Interviewer: The target is an anti-sigma factor antagonist from Streptomyces: MTIHQPQPATPGPLPVNAPHGDFDEDTLPPLEIRIREAVNTHGGLILDAGNITFGDSTFLHLLLATHQQADLRIAAPSPAVTRLISIVGADQVLSIHPTVEAALHG

The starting binder is a nanobody: ELQLVESGGGLVQAGGSLTVSCAASGRTSEIQLMGWSRQAPGKERELVAVIFSDGSTFYADTVKGRFTISRDNAKNTLYLQMNSLKPEDTAMYYCAAQLPSEPGYVYWGQGTQVTVSG

Predicted structure:
């Protein structure tokens, strides 16, 4: 009998993921796993990119692939992330927000 | 030094098809990402399509279903097959490539003009 168990939490607002450091082919897999889980559970996520110090083509691939299949909102991108997505024009496709608060509302 | 040279642009009627090519030379074994961007007069450069080293692709919504990016690694040549062309596809088309050894830097070609008359 489980009538007294709390109900499972209903899906709430998009979860915030705030990774730190450099992301390339060697370091990306743990982030990929967290993103996949957020997409499967919530339909998307807010990626707080303010503490990402480096990203390469593998990281750009993850952002674009996630955008195609889910509600990906990128918040407060670091200078490294801003340059990466601006150079190829991906900033015109991706959902970019100046702050986490803005991304939560958008 | 990696160099990219586009070719195959031209004038085409709306509804028509065109393939543009990008020949890469120098350091080509290092390339991890290639793509196409375009710039219409008075507008900012926009991403069109990307192909990654694992063969996966990305397309902008404005071209999805009409354009196909492909890469011939033996010839170090990137292609963009454009079908069902519209006047709004008129732009200078630029090839882009990224090397993992130079993260955050994108090599660009000089571009090839595609003009779609309605």
């Amino acid at each position: 009998m489980t009538i007294h168990q709390p109900q499972p939490a209903t899906p709430g607002p998009l979860p915030v993921n705030a990774p730190h450091g450099d992301f390339d082919e060697d370091t990306l897999p743990p982030l990929e796993i967290r993103i996949r889980e957020a997409v499967n559970t919530h339909g998307g996520l807010i990626l707080d990119a303010g503490n990402i110090t480096f990203g390469d083509s593998t990281f750009l691939h993850l952002l674009l692939a996630t955008h195609q299949q889910a509600d990906l909102r990128i918040a407060a991108p670091s200078p490294a992330v801003t340059r990466l997505i601006s150079i190829v024009g991906a900033d015109q496709v991706l959902s970019i927000h100046p702050t986490v608060e803005a991304a939560l509302h958008g | 030094e990696l160099q990219l040279v586009e070719s195959g642009g031209g004038l085409v009627q709306a509804g028509g098809s065109l393939t543009v090519s990008c020949a890469a030379s120098g350091r080509t074994s290092e390339i991890q990402l290639m793509g196409w961007s375009r710039q219409a007069p008075g507008k900012e450069r926009e991403l069109v399509a990307v192909i990654f080293s694992d063969g996966s692709t990305f397309y902008a919504d404005t071209v999805k279903g009409r354009f196909t990016i492909s890469r011939d690694n033996a010839k170090n040549t990137l292609y963009l097959q454009m079908n069902s062309l519209k006047p709004e596809d008129t732009a200078m088309y630029y090839c882009a490539a990224q090397l993992p050894s130079e993260p955050g830097y994108v090599y660009w070609g000089q571009g090839t003009q595609v003009t779609v008359s309605g």

Where do they meet?

Designer: On the target's helical residues Ser57, His61, Leu64 and Gln68, and around its loop residues Ile87 and Val88. Numbering is sequential along each chain, and replacements are always the binder's. All structures and outcomes here are computed, not measured.

Interviewer: What about Phe52Tyr, Phe58Tyr, Tyr59Trp and Val106Pro?

Designer: Phe52 rests on target His61, Phe58 on target Leu64, Gln68 and Val93, and Val106 on target Ile87; Tyr59 grazes target Gln68. Predicted binding is greatly reduced, with no reliable pose to explain why.

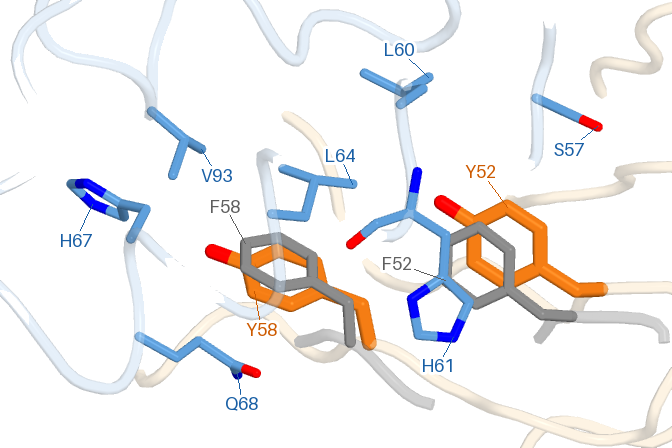
Phe58Tyr and Phe52Tyr near target His61 and Leu64, with old side chains gray, new ones orange and target residues blue. Throughout, dashed lines are the polar contacts of just the one model drawn; the discussion ignores those that don't recur across predictions.

Interviewer: And Phe52Ser, Ser56Asn, Gln98Asn and Pro103Phe?

Designer: Beside Phe52, Ser56 hydrogen-bonds to target His61. Gln98 brushes target Ser57 and Leu84, and Pro103 meets target Phe54. The variant comes out far behind in the prediction, its placement uncertain.

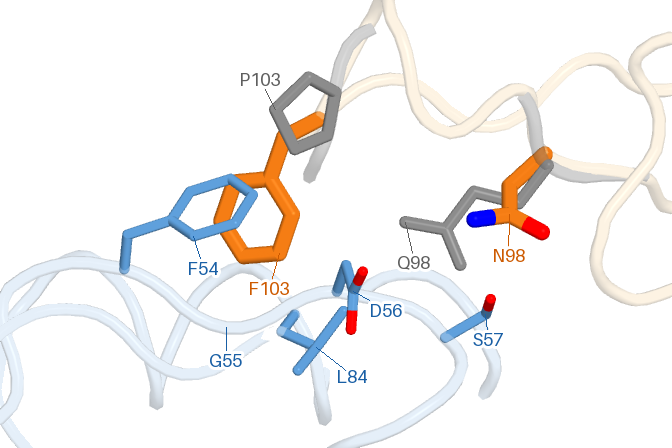
Pro103Phe and Gln98Asn, overlaid on the earlier pose, near target Phe54 and Ser57.

Interviewer: Phe52Val, Asp54Glu, Phe58Tyr and Gln98Leu?

Designer: Asp54 only skims target His61; the others sit as described. Predicted binding is sharply reduced, and the new contacts cannot be established.

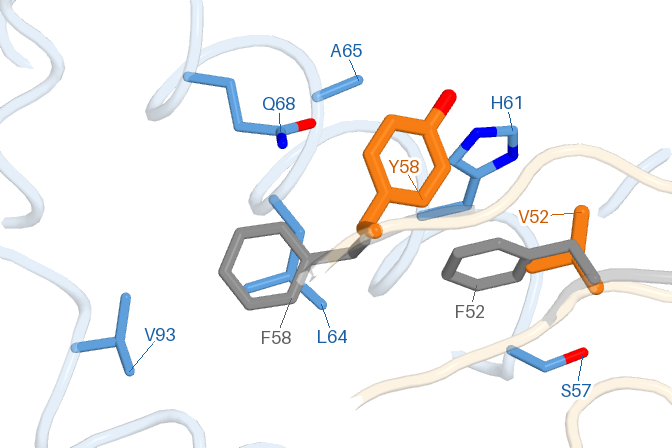
Phe58Tyr and Phe52Val, overlaid on the earlier pose, near target His61 and Leu64.

Interviewer: How do Leu33Val, Phe52Leu, Tyr59Phe and Tyr105Phe fare?

Designer: Among these, Leu33 lies against target Ser57 and Tyr105 grazes target Ile87. This variant comes out behind in the prediction, without a dependable pose.

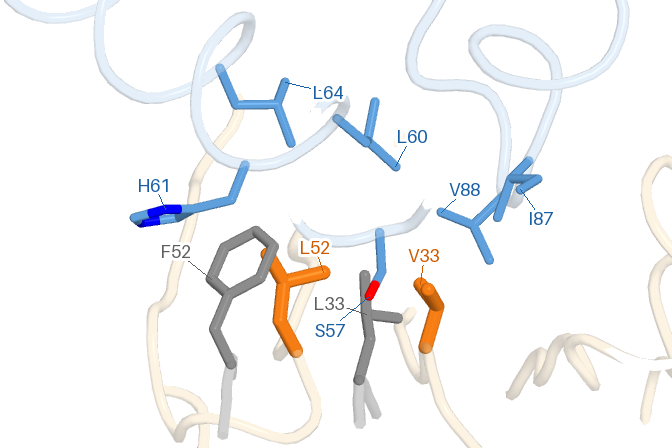
Leu33Val and Phe52Leu near target Ser57 and His61.

Interviewer: What of Leu33Ile, Ser56Gly, Gly104Ser and Tyr105Leu?

Designer: Gly104's backbone hydrogen-bonds to target Arg83, as Ser56 does to target His61. Predicted binding is essentially unchanged, so the start remains the running best. Ile33 reaches target Ile87 as well as Ser57, and Ser104 leans on target Arg83, but both hydrogen bonds go and Leu105 makes no lasting contact. Gains and losses may cancel.

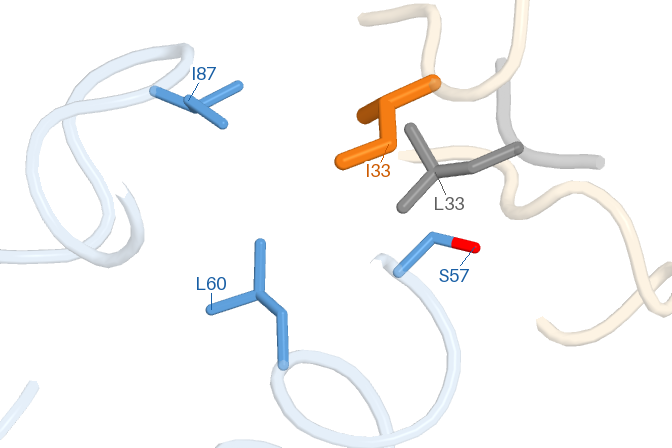
Leu33Ile near target Ser57, Leu60 and Ile87.

Interviewer: Leu99Thr with Val106Ser?

Designer: Leu99 has no consistent target contact, while Val106 touches target Ile87. Predicted binding is improved, and both replacements carry forward. Thr99 still lacks a steady partner, but Ser106 hydrogen-bonds to target Val88's backbone, and binder Leu33 shifts from target Ser57 to Val88. A small hydroxyl group plausibly suits this loop's backbone, though neither replacement is tested alone.

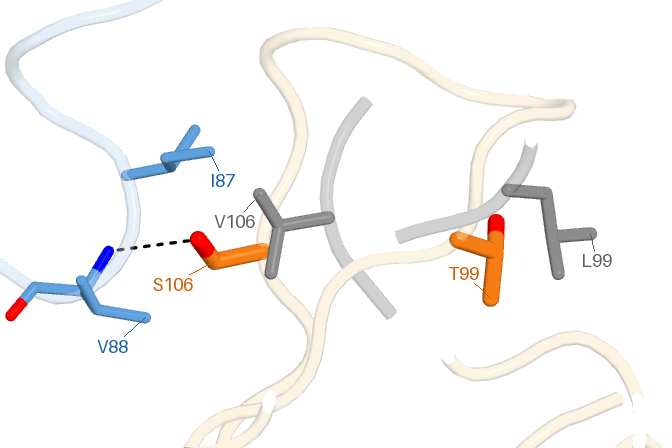
Val106Ser and Leu99Thr, with target Ile87 and Val88.

Interviewer: Then Phe52Tyr, Ser56Asp, Phe58Arg and Tyr105Phe?

Designer: Phe52 and Ser56 engage target His61, Phe58 covers target Leu64, Gln68 and Val93, and Tyr105 now has no stable contact. The variant falls far behind the running best in the prediction. Its pose is unresolved, but arginine's charge may be unwelcome on that largely hydrophobic surface.

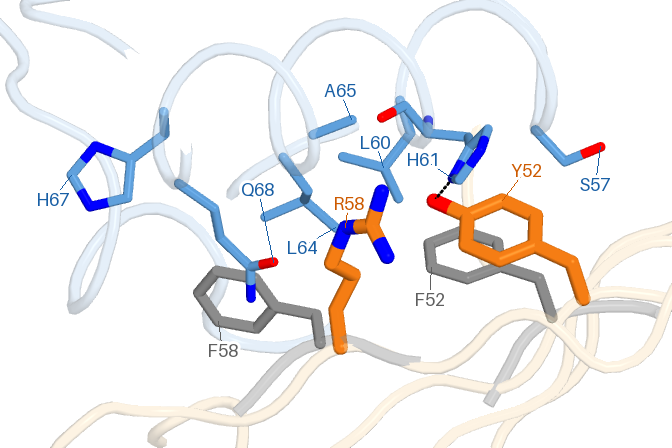
Phe58Arg and Phe52Tyr near target His61, Leu64 and Gln68.

Interviewer: What happens with Leu33Ile, Asp54Asn, Gln98Trp and Gly104Asp?

Designer: Leu33 contacts target Ile87 and Val88, and Gln98 target Ile87. Asp54 skims target His61, and Gly104 target Arg83 and Ile87. The variant comes out ahead in the prediction and becomes the running best.

Ile33 adds target Ser57, Trp98 lies against target Ile87, and Asp104 forms a salt bridge with target Arg83. Asn54 has no steady contact, and binder Ser56 loses its hydrogen bond. Hydrophobic packing and charge pairing probably outweigh that loss, but the credit belongs to the set.

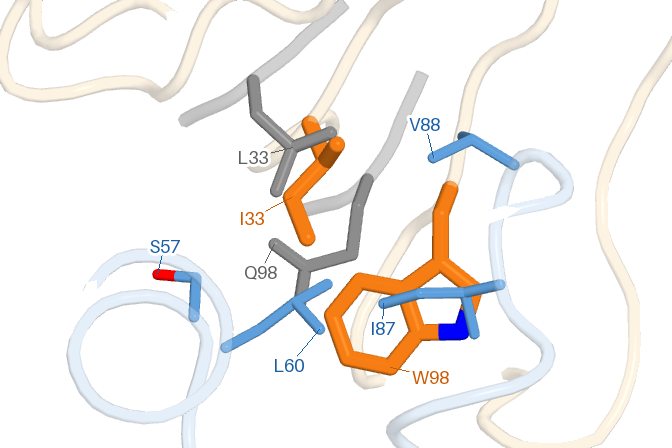
Leu33Ile and Gln98Trp near target Ser57, Ile87 and Val88.

Interviewer: And Trp98Arg with Asp104Gln?

Designer: Those are the partners of target Ile87 and Arg83. Predicted binding is greatly reduced. Both new residues touch the same partners, but the salt bridge disappears. Binder Ile33 and Val50 leave target Val88, although binder Ser37 gains a hydrogen bond to its backbone. Losing a charge pair and putting a charge beside a hydrophobic loop could both hurt.

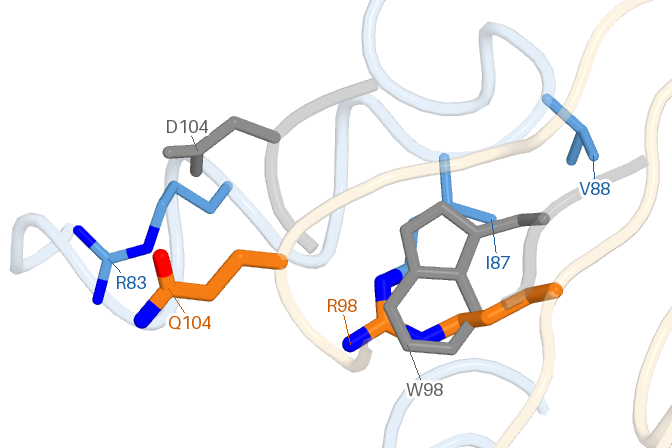
Trp98Arg and Asp104Gln near target Arg83 and Ile87.

Interviewer: Phe52Trp and Phe58Arg?

Designer: Phe52 now spans target Leu60, His61 and Leu64, while Phe58 keeps its earlier partners. The prediction puts this variant far behind. Trp52 preserves its position's contacts, whereas Arg58 loses target Val93 and merely brushes Leu64 and Gln68. That suggests lost hydrophobic packing, though tryptophan's bulk may contribute.

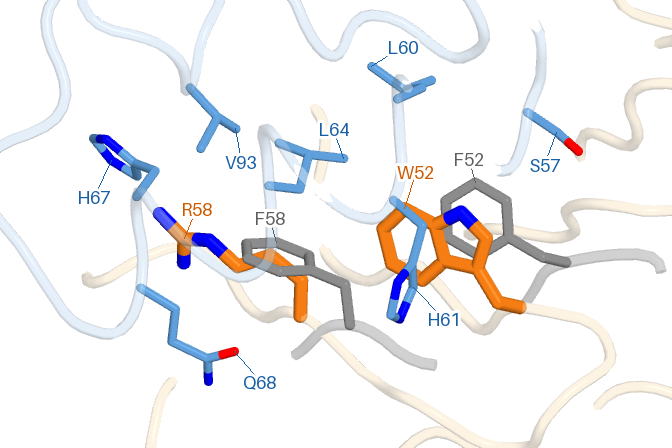
Phe52Trp and Phe58Arg near target Leu60, Leu64 and Val93.

Interviewer: How about Ile33Leu, Val50Gly, Phe52Arg and Ser56Asp?

Designer: Ile33 and Val50 share target Val88; Phe52 and Ser56 share target His61. Predicted binding is much reduced, despite some new framework contacts. Leu33 retains only target Val88, Gly50 loses contact, and Asp56 stays on target His61. Arg52 abandons the target's leucines and hydrogen-bonds to its Thr58, apparently a poor exchange.

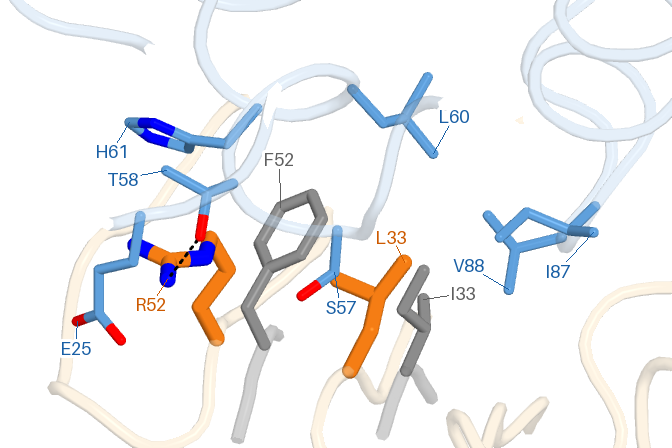
Phe52Arg and Ile33Leu near target Thr58, His61 and Val88.

Interviewer: Ser56Asp alone?

Designer: Ser56 sits against target His61. Predicted binding is reduced. Asp56 keeps that contact, while the hydrogen bond to target Val88's backbone passes from binder Ser106 to Ser37. A negative charge may fit poorly here, but the local contacts do not explain the result.

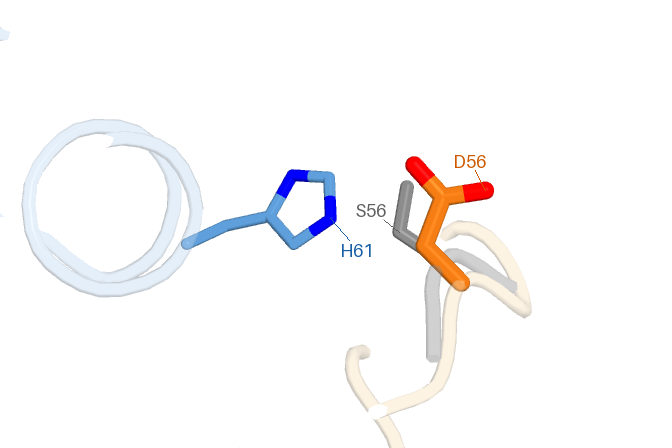
Ser56Asp beside target His61.

Interviewer: Phe52Gln, Phe58Gln, Trp98Ile and Asp104Gln?

Designer: The phenylalanines flank target Leu64, Trp98 meets target Ile87, and Asp104 pairs with target Arg83. This comes out far behind in the prediction. No trustworthy pose emerges, perhaps because so much aromatic surface goes along with the charge.

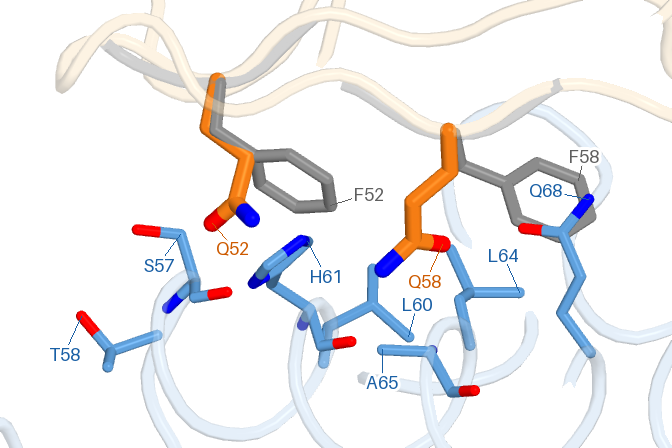
Phe52Gln and Phe58Gln, overlaid on the earlier pose, near target His61 and Leu64.

Interviewer: What about Phe52Lys, Phe58Ile, Asp104Leu and Ser106Asp?

Designer: These alter both rings on the target helix, the salt bridge and the hydrogen bond to target Val88. Predicted binding is steeply reduced, and the pose is too uncertain to separate the causes.

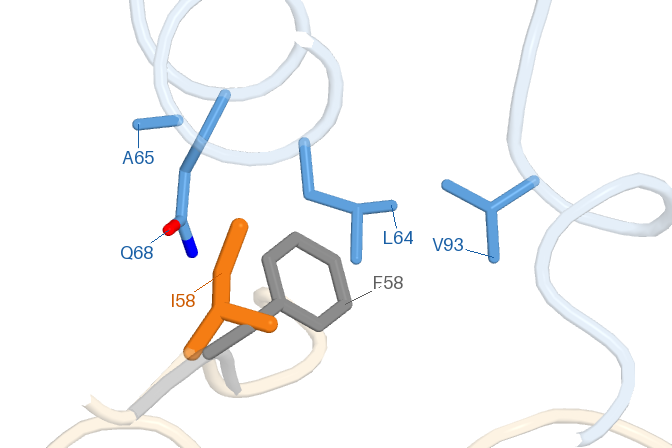
Phe58Ile, overlaid on the earlier pose, near target Leu64 and Val93.

Interviewer: Gln32Arg, Phe52Tyr, Ser56Ile and Asp104Pro?

Designer: Gln32 hydrogen-bonds to target Ser57, Phe52 and Ser56 meet target His61, and Asp104 holds target Arg83. The variant lands far behind in the prediction. Its contacts are unclear, though proline cannot form the salt bridge.

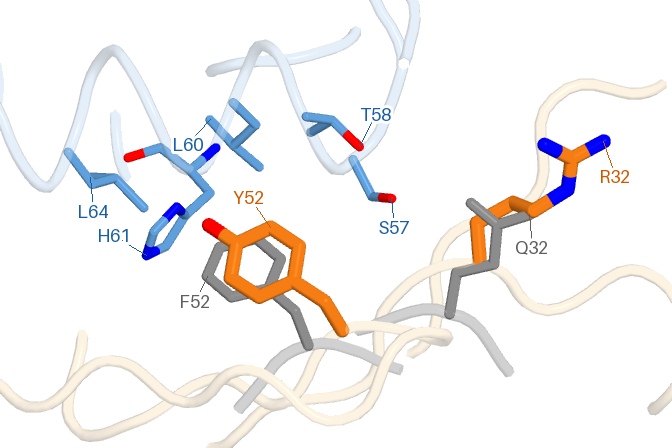
Phe52Tyr and Gln32Arg near target Ser57 and His61.

Interviewer: What does Trp98Ile do by itself?

Designer: Trp98 rests on target Ile87. Predicted binding is greatly reduced. Ile98 touches both target Ile87 and Val88, yet binder Ile33, Ala96 and Ser106 lose their hold on Val88. Hydrophobicity alone seems insufficient; the broad ring may help seat its neighbours.

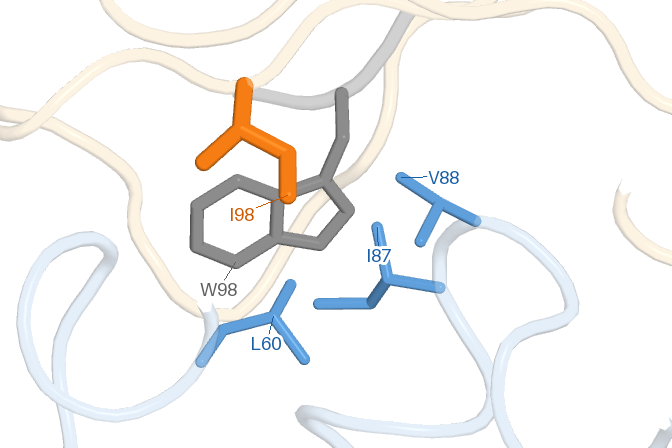
Trp98Ile near target Leu60, Ile87 and Val88.

Interviewer: And Gln32Asn, Ser56Glu, Ala97Met and Pro103Trp?

Designer: Gln32 bonds to target Ser57 and Ser56 touches target His61, while Ala97 and Pro103 graze target Val88 and Ile87 respectively. The prediction places this variant behind. Asn32 keeps the hydrogen bond, Glu56 adds one to target His61, Trp103 reaches target Phe54 and Arg83, and Met97 has no regular partner. These contacts leave the decline unexplained.

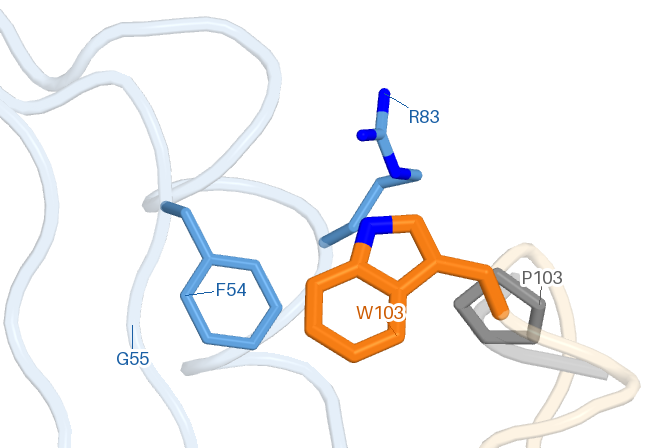
Pro103Trp near target Phe54 and Arg83.

Interviewer: Phe52Arg, Phe58Pro, Ala97Val and Asp104Lys?

Designer: The phenylalanines cover the target helix, Ala97 skims target Val88, and Asp104 pairs with target Arg83. Predicted binding is severely reduced, with no settled pose. Both rings are gone, and lysine might repel the target's arginine.

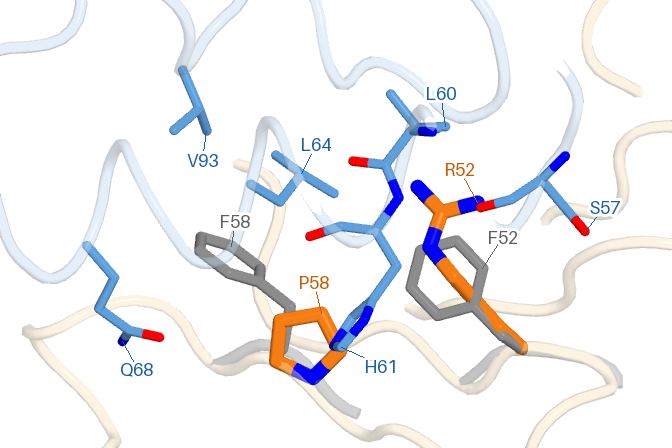
Phe52Arg and Phe58Pro, overlaid on the earlier pose, near target His61 and Leu64.

Interviewer: How does Gln32Glu fare?

Designer: Gln32 hydrogen-bonds to target Ser57. Predicted binding is improved, and the replacement is kept. Glu32 retains that bond; binder Phe58 gains target His67, while binder Tyr59 loses a backbone hydrogen bond to target Gln68. A carboxylate may accept serine's hydrogen bond better than an amide does.

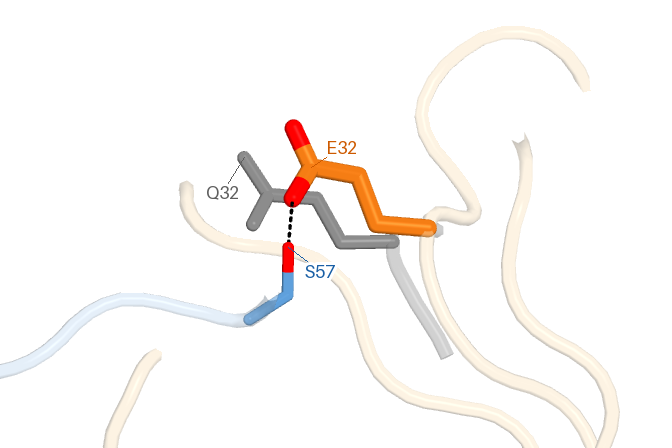
Gln32Glu beside target Ser57.

Interviewer: Which design is best overall?

Designer: The one carrying Gln32Glu, Leu33Ile, Asp54Asn, Gln98Trp, Leu99Thr, Gly104Asp and Val106Ser, far ahead of the start in the prediction: ELQLVESGGGLVQAGGSLTVSCAASGRTSEIEIMGWSRQAPGKERELVAVIFSNGSTFYADTVKGRFTISRDNAKNTLYLQMNSLKPEDTAMYYCAAWTPSEPDYSYWGQGTQVTVSG

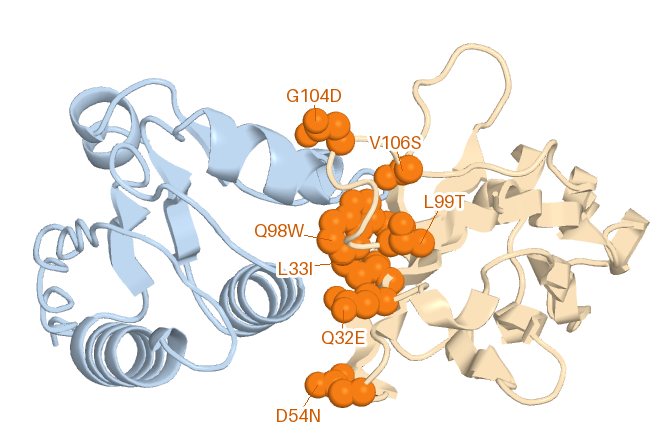
The final complex, with the target pale blue, the binder pale orange and side chains differing from the start as orange spheres.

Interviewer: What does this target want from a binder?

Designer: The predictions favor a hydrophobic centre with well-placed polar partners. Binder Phe52 and Phe58 cover the target helix from Leu60 to Gln68. Binder Ile33 and Trp98, with Val50, Ala96 and Trp108, surround target Ile87 and Val88, while binder Leu47 meets target Ala90 and Val93. Around these, the favored side chains are glutamate at 32 for target Ser57, an acid at 104 for target Arg83, and a small hydroxyl at 106 for target Val88's backbone. Single replacements support Glu32, Trp98 and Ser56; the other preferences rest on combinations or modelled contacts.

The predictions argue against swapping the large ring at 98 for isoleucine, placing aspartate at 56, or giving up the acid at 104. They also favor keeping both phenylalanines: every variant replacing either comes out behind, even with another aromatic residue, although neither is ever replaced alone.